# Mutating a nanobody against PurS

The target is the phosphoribosylformylglycinamidine synthase subunit PurS, from the Terrabacteria group.

Target sequence: MEETFSVRVDVMLRQEINDPQGLAIANGLRELGYHEVSKVRAGKRIDLQLRAENAEDAITKADSMASSLLANLVIEDYSITLI

Starting nanobody, numbered sequentially along the chain: QVQLVESGGGPVEAGGSLRLSCAASGRTSGIFIMAWFRQAPGKEREFLSVLFWKTGYTSIADSVKGRFTMSRDPAKITVYLQMNGLKPEDTAVYYCAAQSGEIVYGLYRANGYYDWGQGTQVTVSS

Predicted starting complex, target first:
């Protein structure tokens, strides 16, 4: 019997990849007076619901979705959390 | 912080079987996922199987499905890889790996695993 699981996929650029959005955010924060900021990285949080037999099956399916579509594995990494 | 020690490798004839073991020690209470990888000469580490520690649920790579199975012994904090029908192409260093916590950093990718054993050599002769 399948159940519905809520899964969170966080997608971030790998550390060696330049992050123009993160740089722009860091510059904006410094302009507002937050000079303690040295580095900002920005990414995507993707929350989804899926049917699966159990929690492990849900994680396995979500991992396949992340590696196939949700993350560009050339430049990004991802992580998966059950919600 | 988790130490992993593989054993059970060695020479074996084609068609034969081996059972690899990976014993975990140290801060083992946080182990979430354990996996087997292998690395043939000149190649990158290849995912073979993963086991979710709490339940024993396993997933195995299509390339070895039907020949390899993964299991665990919770009392010994040990996972096993049963390898049957071995072929010369299975010759590699076999590694055990673990992810701790509750966040999965990729099931099938070596760079998602932070704790690694030193590996055990399997050599399959024709």
């Amino acid at each position: 019997m399948e159940e519905t699981f809520s899964v969170r996929v966080d997608v971030m650029l790998r550390q060696e990849i330049n992050d123009p959005q993160g740089l722009a955010i860091a510059n904006g924060l410094r302009e507002l007076g937050y000079h303690e900021v040295s580095k900002v990285r920005a990414g995507k949080r993707i929350d989804l619901q899926l049917r699966a037999e159990n929690a492990e099956d849900a994680i396995t399916k979500a991992d396949s979705m992340a590696s196939s579509l949700l993350a560009n594995l050339v430049i990004e990494d991802y992580s998966i959390t059950l919600i | 912080q988790v130490q992993l020690v593989e054993s059970g490798g060695g020479p074996v004839e084609a068609g034969g079987s081996l059972r690899l073991s990976c014993a975990a020690s140290g801060r083992t209470s946080g182990i979430f996922i354990m996996a087997w990888f292998r690395q043939a000469p000149g190649k990158e580490r290849e995912f073979l199987s993963v086991l979710f520690w709490k339940t024993g649920y396993t997933s195995i790579a299509d390339s070895v499905k039907g020949r390899f199975t993964m299991s665990r012994d919770p009392a010994k904090i040990t996972v096993y890889l049963q390898m049957n029908g071995l072929k010369p192409e299975d010759t590699a260093v076999y590694y055990c790996a673990a992810q701790s916590g509750e966040i999965v950093y990729g099931l099938y990718r070596a760079n998602g695993y932070y704790d690694w054993g030193q590996g055990t050599q399997v050599t399959v002769s024709s």

All structures and effects described here are computed predictions, and real binding may differ.

## Trial 1: Y57K + V104R

With Y57K + V104R, the modelled complex seems far more loosely bound, and the starting design stays. In that design, binder Tyr57 in CDR2 lies against target Asn54, Glu56 and Asp57. Binder Val104 in CDR3 touches target Ile59 and hydrogen-bonds to target Ile80, backbone to backbone. The variant cannot be placed reliably. Arginine plausibly suits those nonpolar isoleucines poorly, but either mutation could be responsible.

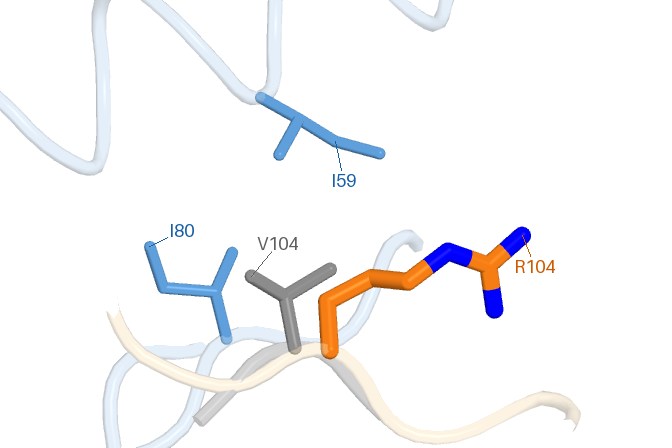
V104R beside target Ile59 and Ile80, with the old side chain gray, the new one orange and target residues blue. Throughout, dashed lines are the polar contacts of just the one model drawn; a bond that most other predictions lack is treated as absent in the text.

## Trial 2: V104Y + Y108N

Swap in V104Y + Y108N and the nanobody ends up a weaker predicted binder, so neither is kept. Binder Tyr104 preserves the backbone hydrogen bond and rests against both target Ile59 and Ile80. Further along CDR3, Tyr108 leans on target Asp63, whereas the smaller asparagine only grazes Asp63 and Tyr78. The cost may come from that lost contact or from extra bulk at 104.

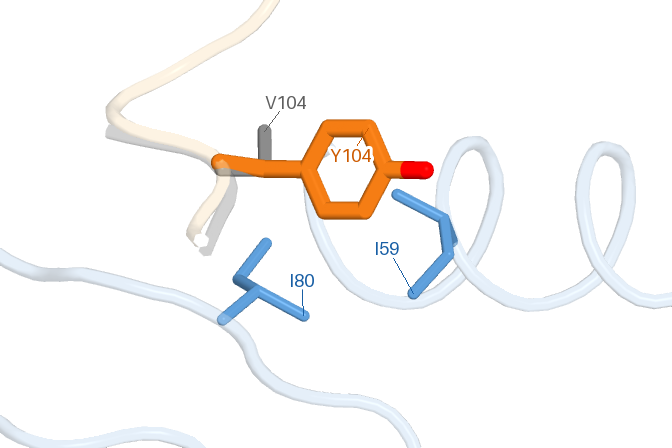
V104Y with target Ile59 and Ile80.

## Trial 3: G106P

The G106P variant is predicted to bind more strongly than the starting design and becomes the best design so far. Binder Gly106 in CDR3 only brushes target Asp63 and Tyr78, while proline settles against Tyr78. Binder Phe52 gains contact with target Thr60, and binder Val104 with target Ile80, although binder Arg109 loses its salt bridge to target Asp77. Proline probably helps by offering a nonpolar ring and stiffening the loop.

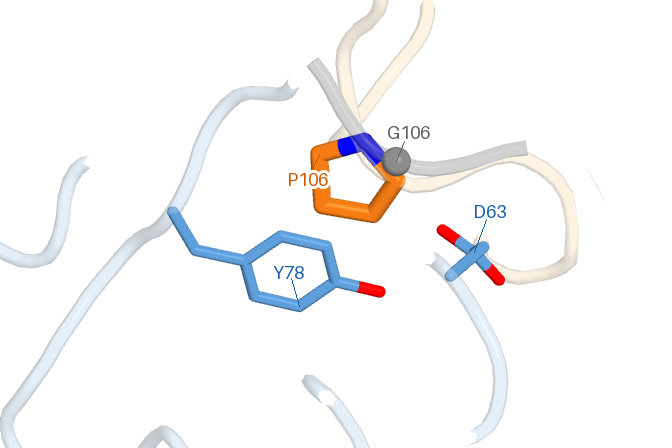
G106P with target Asp63 and Tyr78.

## Trial 4: I103K + N111R

In the I103K + N111R variant, predicted recognition of the target is better, and both CDR3 mutations carry forward. Binder Ile103 skims the target strand from Ser79 to Thr81, whereas lysine lies against Ser79. Binder Asn111 hardly reaches target Asp77, but the longer, positive arginine forms a salt bridge with it, despite pressing against the like-charged target Arg14. Either new contact could account for the gain.

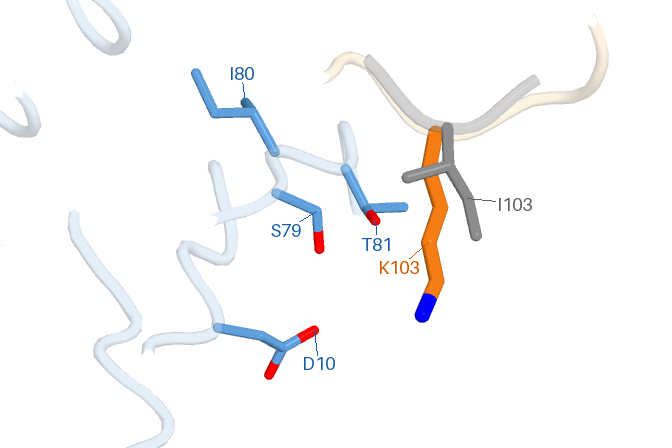
I103K with target Asp10, Ser79, Ile80 and Thr81.

## Trial 5: V104L + P106V

When V104L + P106V goes into the binder, predicted affinity falls sharply, and the pair is discarded. Binder Val104 and Pro106 hold CDR3 against target Ile59, Ile80 and Tyr78, and the variant has no dependable binding pose. Both replacements are nonpolar, which suggests that shape or backbone geometry matters here as well as hydrophobicity.

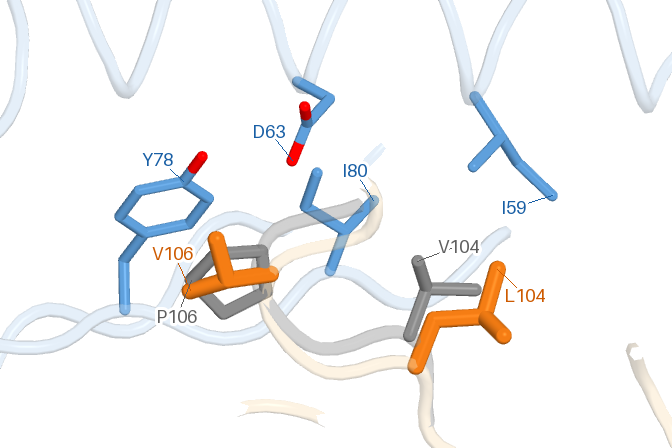
V104L + P106V with target Ile59, Asp63, Tyr78 and Ile80.

## Trial 6: P106G + R111S

P106G + R111S renders the binder less sticky toward the target in the model, and is set aside. Glycine gives up the proline's snug contact with target Tyr78, and the short serine loses the salt bridge to target Asp77. Binder Phe52 also slips off target Thr60. With both positions changed, their shares of the loss cannot be separated.

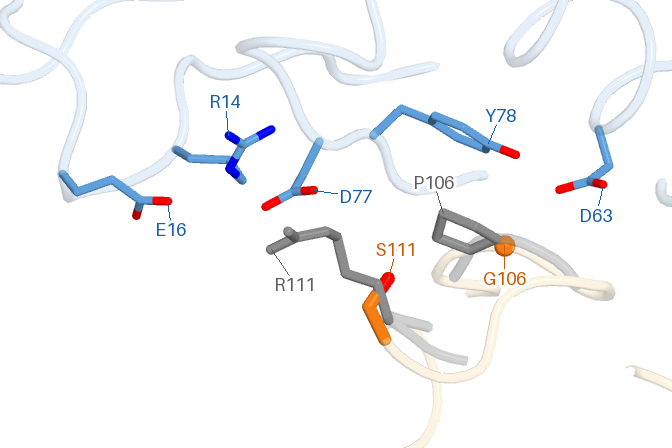
P106G + R111S with target Arg14, Asp63, Asp77 and Tyr78.

## Trial 7: F52H + V104W

With F52H + V104W, the predicted complex is much more loosely bound, so neither mutation stays. Binder Phe52 in CDR2 spans Glu56, Ile59 and Thr60 on the target helix, but the smaller, more polar histidine reaches only Glu56. Tryptophan keeps the backbone bond at 104 and touches target Ile59, Ile80 and Leu82, while binder Leu107 leaves target Thr60. Wider contact at one position evidently need not mean a better overall fit.

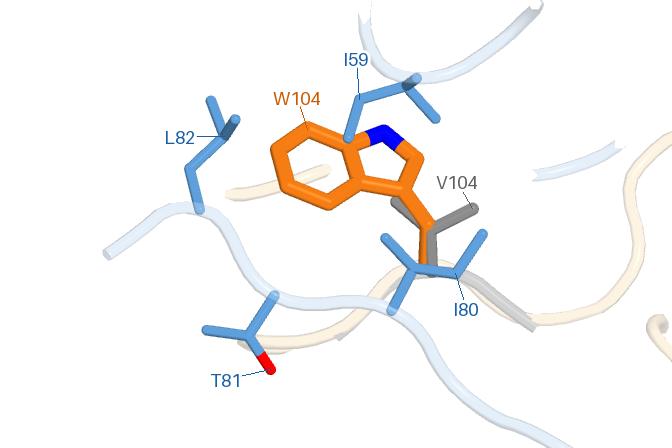
V104W with target Ile59, Ile80, Thr81 and Leu82.

## Trial 8: T55Y + K103L

Swapping in T55Y + K103L gives a weaker binder in the prediction, and the pair is dropped. Binder Thr55 in CDR2 hydrogen-bonds to target Glu56, which Tyr55 does through its backbone. Leu103 only skims the target strand where lysine rests on Ser79. Binder Tyr57 gains target Thr60, but binder Phe52 and Leu107 lose it, and binder Tyr108 leaves target Asp63. These scattered changes suggest a less favorable seating on the helix.

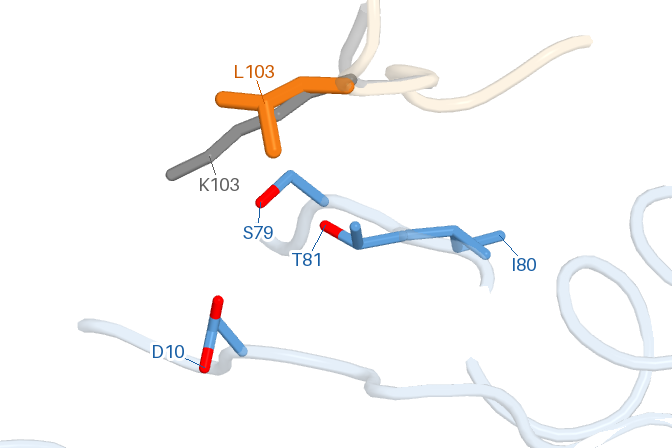
K103L with target Asp10, Ser79, Ile80 and Thr81.

## Trial 9: Y57H + L107S

Computed binding of the Y57H + L107S variant is far weaker than that of the best design so far, which stands. Binder Tyr57 covers target Asn54 and Glu56. Binder Leu107 in CDR3 lies against target Thr60 and Asp63, with its backbone hydrogen-bonded to Asp63. Both replacements are smaller and less hydrophobic, which may leave too little surface against the helix, but no trustworthy pose emerges to check this.

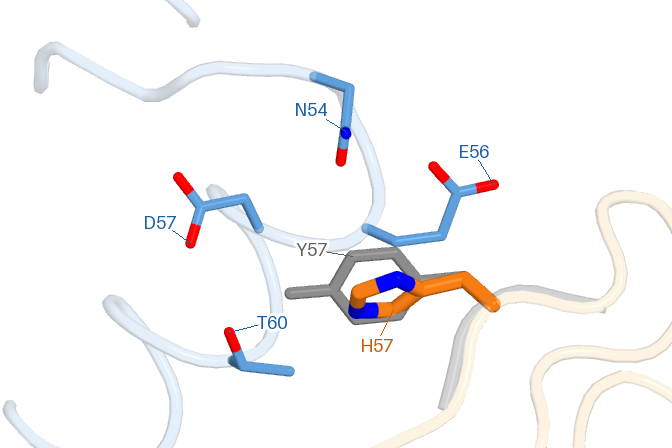
Y57H, laid onto the earlier design's pose, with target Asn54, Glu56, Asp57 and Thr60.

## Trial 10: S29D + Y108K

In the S29D + Y108K variant, recognition is predicted to improve, making this the best design so far. Binder position 29, in CDR1, has no lasting target contact before or after. Lys108 only grazes target Asp63 and Ser64, where tyrosine leans on Asp63. Binder Tyr57 gains target Asp57, while binder Phe52 and Leu107 lose target Thr60. These contacts do not explain the gain, though a positive charge may suit this acidic helix.

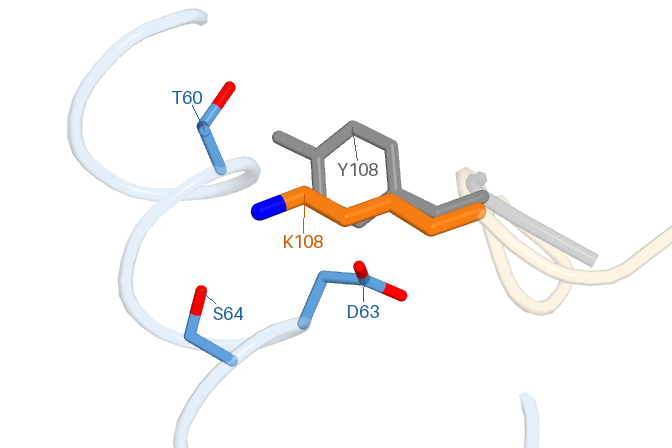
Y108K with target Thr60, Asp63 and Ser64.

## Trial 11: F52R + Y57N

When F52R + Y57N is introduced, expected affinity drops steeply, and both mutations are rejected. Binder Arg52 touches target Glu56 and hydrogen-bonds to its backbone, but abandons the phenylalanine's contact with target Ile59. Asn57 scarcely reaches target Glu56, where tyrosine spans Asn54, Glu56 and Asp57. Even on an acidic surface, a positive charge and a new hydrogen bond apparently cannot replace these aromatic rings together.

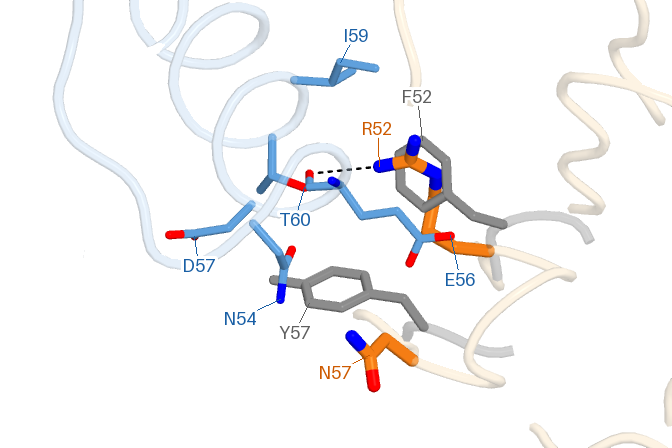
F52R + Y57N with target Asn54, Glu56, Asp57, Ile59 and Thr60.

## Trial 12: R109L + R111D

R109L + R111D leaves the binder about as sticky in the model, and is not adopted. In CDR3, Leu109 touches target Leu73 just as arginine does. Asp111 loses the salt bridge to target Asp77 but also ends the close approach to positive target Arg14. Those effects may offset each other, or leucine may compensate, so the salt bridge appears dispensable in this setting.

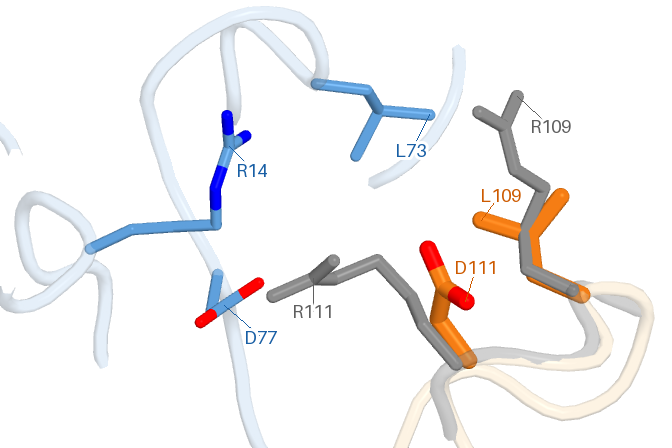
R109L + R111D with target Arg14, Leu73 and Asp77.

## Trial 13: T55V + R109I

With T55V + R109I, the modelled complex seems about as tightly bound, and the best design so far is unchanged. Valine resembles threonine without its hydroxyl, so binder position 55 keeps touching target Glu56 but loses the hydrogen bond. Ile109 maintains contact with target Leu73. New hydrogen bonds, from binder Lys108 to target Ser64 and from binder Arg111 to the backbone of target Glu76, may balance the loss.

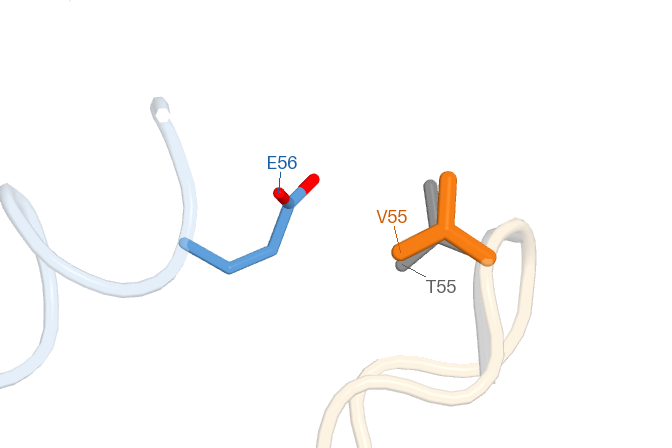
T55V with target Glu56.

## Trial 14: Y57Q + R109I

Swap in Y57Q + R109I and predicted binding is much like that of the best design so far, which is retained. Binder Gln57 loses target Asp57 but still lies against Glu56 and hydrogen-bonds to Asn54. Ile109 again touches target Leu73, and binder Arg111 again bonds to the target Glu76 backbone. Position 57 can thus do without a ring here, perhaps because glutamine is long enough to keep useful contacts.

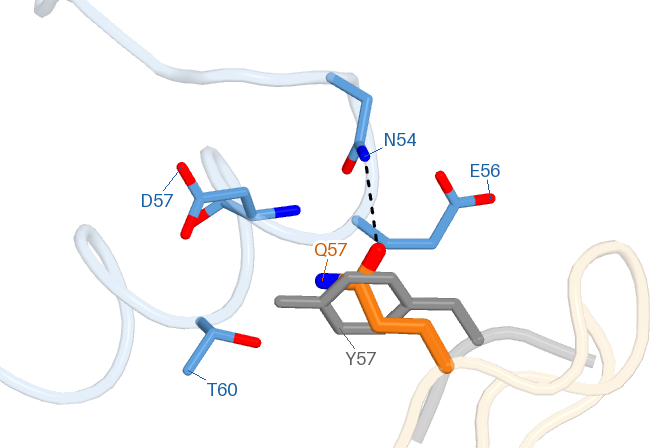
Y57Q with target Asn54, Glu56, Asp57 and Thr60.

## Trial 15: P106G + Y114D

Predicted binding of the P106G + Y114D variant is on par with the best design so far, so neither is taken up. Binder position 114 in CDR3 has no persistent target contact either way. Glycine again loosens contact with target Tyr78, but binder Leu107 regains target Thr60, and binder Arg109 recovers its salt bridge to target Asp77, close to Arg14. Proline's advantage seems to depend on the surrounding sequence.

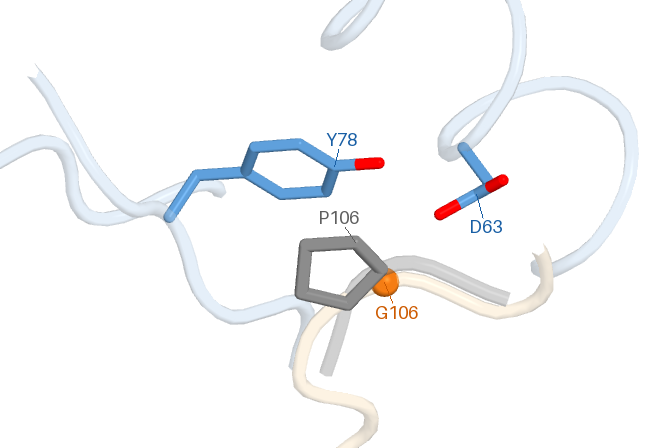
P106G with target Asp63 and Tyr78.

## Trial 16: F52H + L107K

In the F52H + L107K variant, computed recognition is much poorer, and the pair is not kept. The mutations replace binder Phe52, against target Glu56 and Ile59, and binder Leu107, against target Asp63. Lysine might seem a natural partner for aspartate, yet the model finds no convincing pose. Because F52H also appears in the poor variant of trial 7, lysine cannot be singled out.

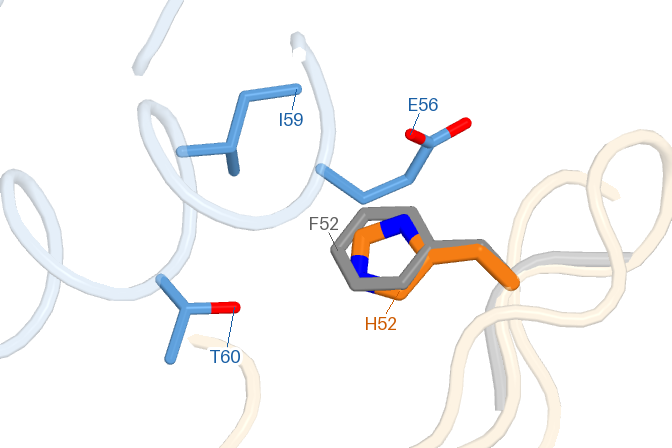
F52H, laid onto the earlier design's pose, with target Glu56, Ile59 and Thr60.

## Trial 17: F32Y + L107I

When F32Y + L107I goes into the binder, predicted affinity rises, and both mutations are kept. In CDR1, Tyr32 brushes target Ile59, whereas phenylalanine makes no lasting contact. Ile107 preserves both the contact and the backbone hydrogen bond with target Asp63. Binder Arg111 trades direct contact with target Arg14 for Leu73, and hydrogen-bonds to the target Glu76 backbone. This adjustment may help, though neither mutation can take sole credit.

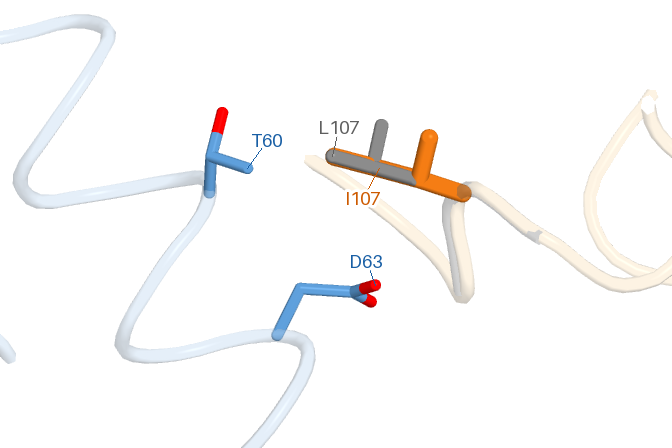
L107I with target Thr60 and Asp63.

## The final design

The best design overall carries S29D + F32Y + I103K + G106P + L107I + Y108K + N111R. It has a confidently modelled interface and is predicted to bind far better than the starting nanobody.

Final sequence: QVQLVESGGGPVEAGGSLRLSCAASGRTDGIYIMAWFRQAPGKEREFLSVLFWKTGYTSIADSVKGRFTMSRDPAKITVYLQMNGLKPEDTAVYYCAAQSGEKVYPIKRARGYYDWGQGTQVTVSS

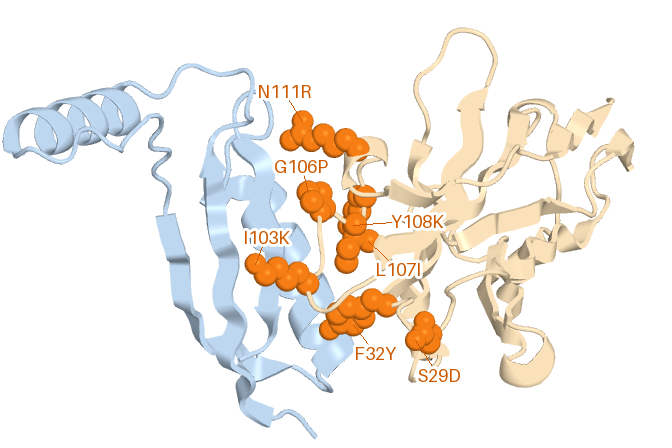
The final complex, with the target pale blue, the binder pale orange and side chains that differ from the start as orange spheres.

## What the predictions favor against PurS

On the target helix, the predictions favor phenylalanine at binder position 52, against target Glu56 and Ile59. Binder Thr55 and Tyr57 cover target Glu56 and its neighbors, with valine and glutamine, respectively, tolerated. Binder position 107 suits leucine or isoleucine, with its backbone bonded to target Asp63, and lysine is accepted at 108.

Along the target strand, they favor a compact valine at binder position 104, touching target Ile59 and pairing with the Ile80 backbone. Binder Lys103 and Tyr105 lie against target Ser79, and binder Pro106 against target Tyr78, although glycine can serve in some settings. Binder position 109 accepts arginine, leucine or isoleucine beside target Leu73. Binder Arg111 pairs with target Asp77 and bonds to the Leu73 and Glu76 backbones, but remains near target Arg14 and is not indispensable.

The predictions argue against enlarging binder Val104, putting polar or charged residues at 52 or 107, and placing lysine, histidine or asparagine at 57. Each warning rests on paired mutations, so it marks a risk without establishing an individual cause.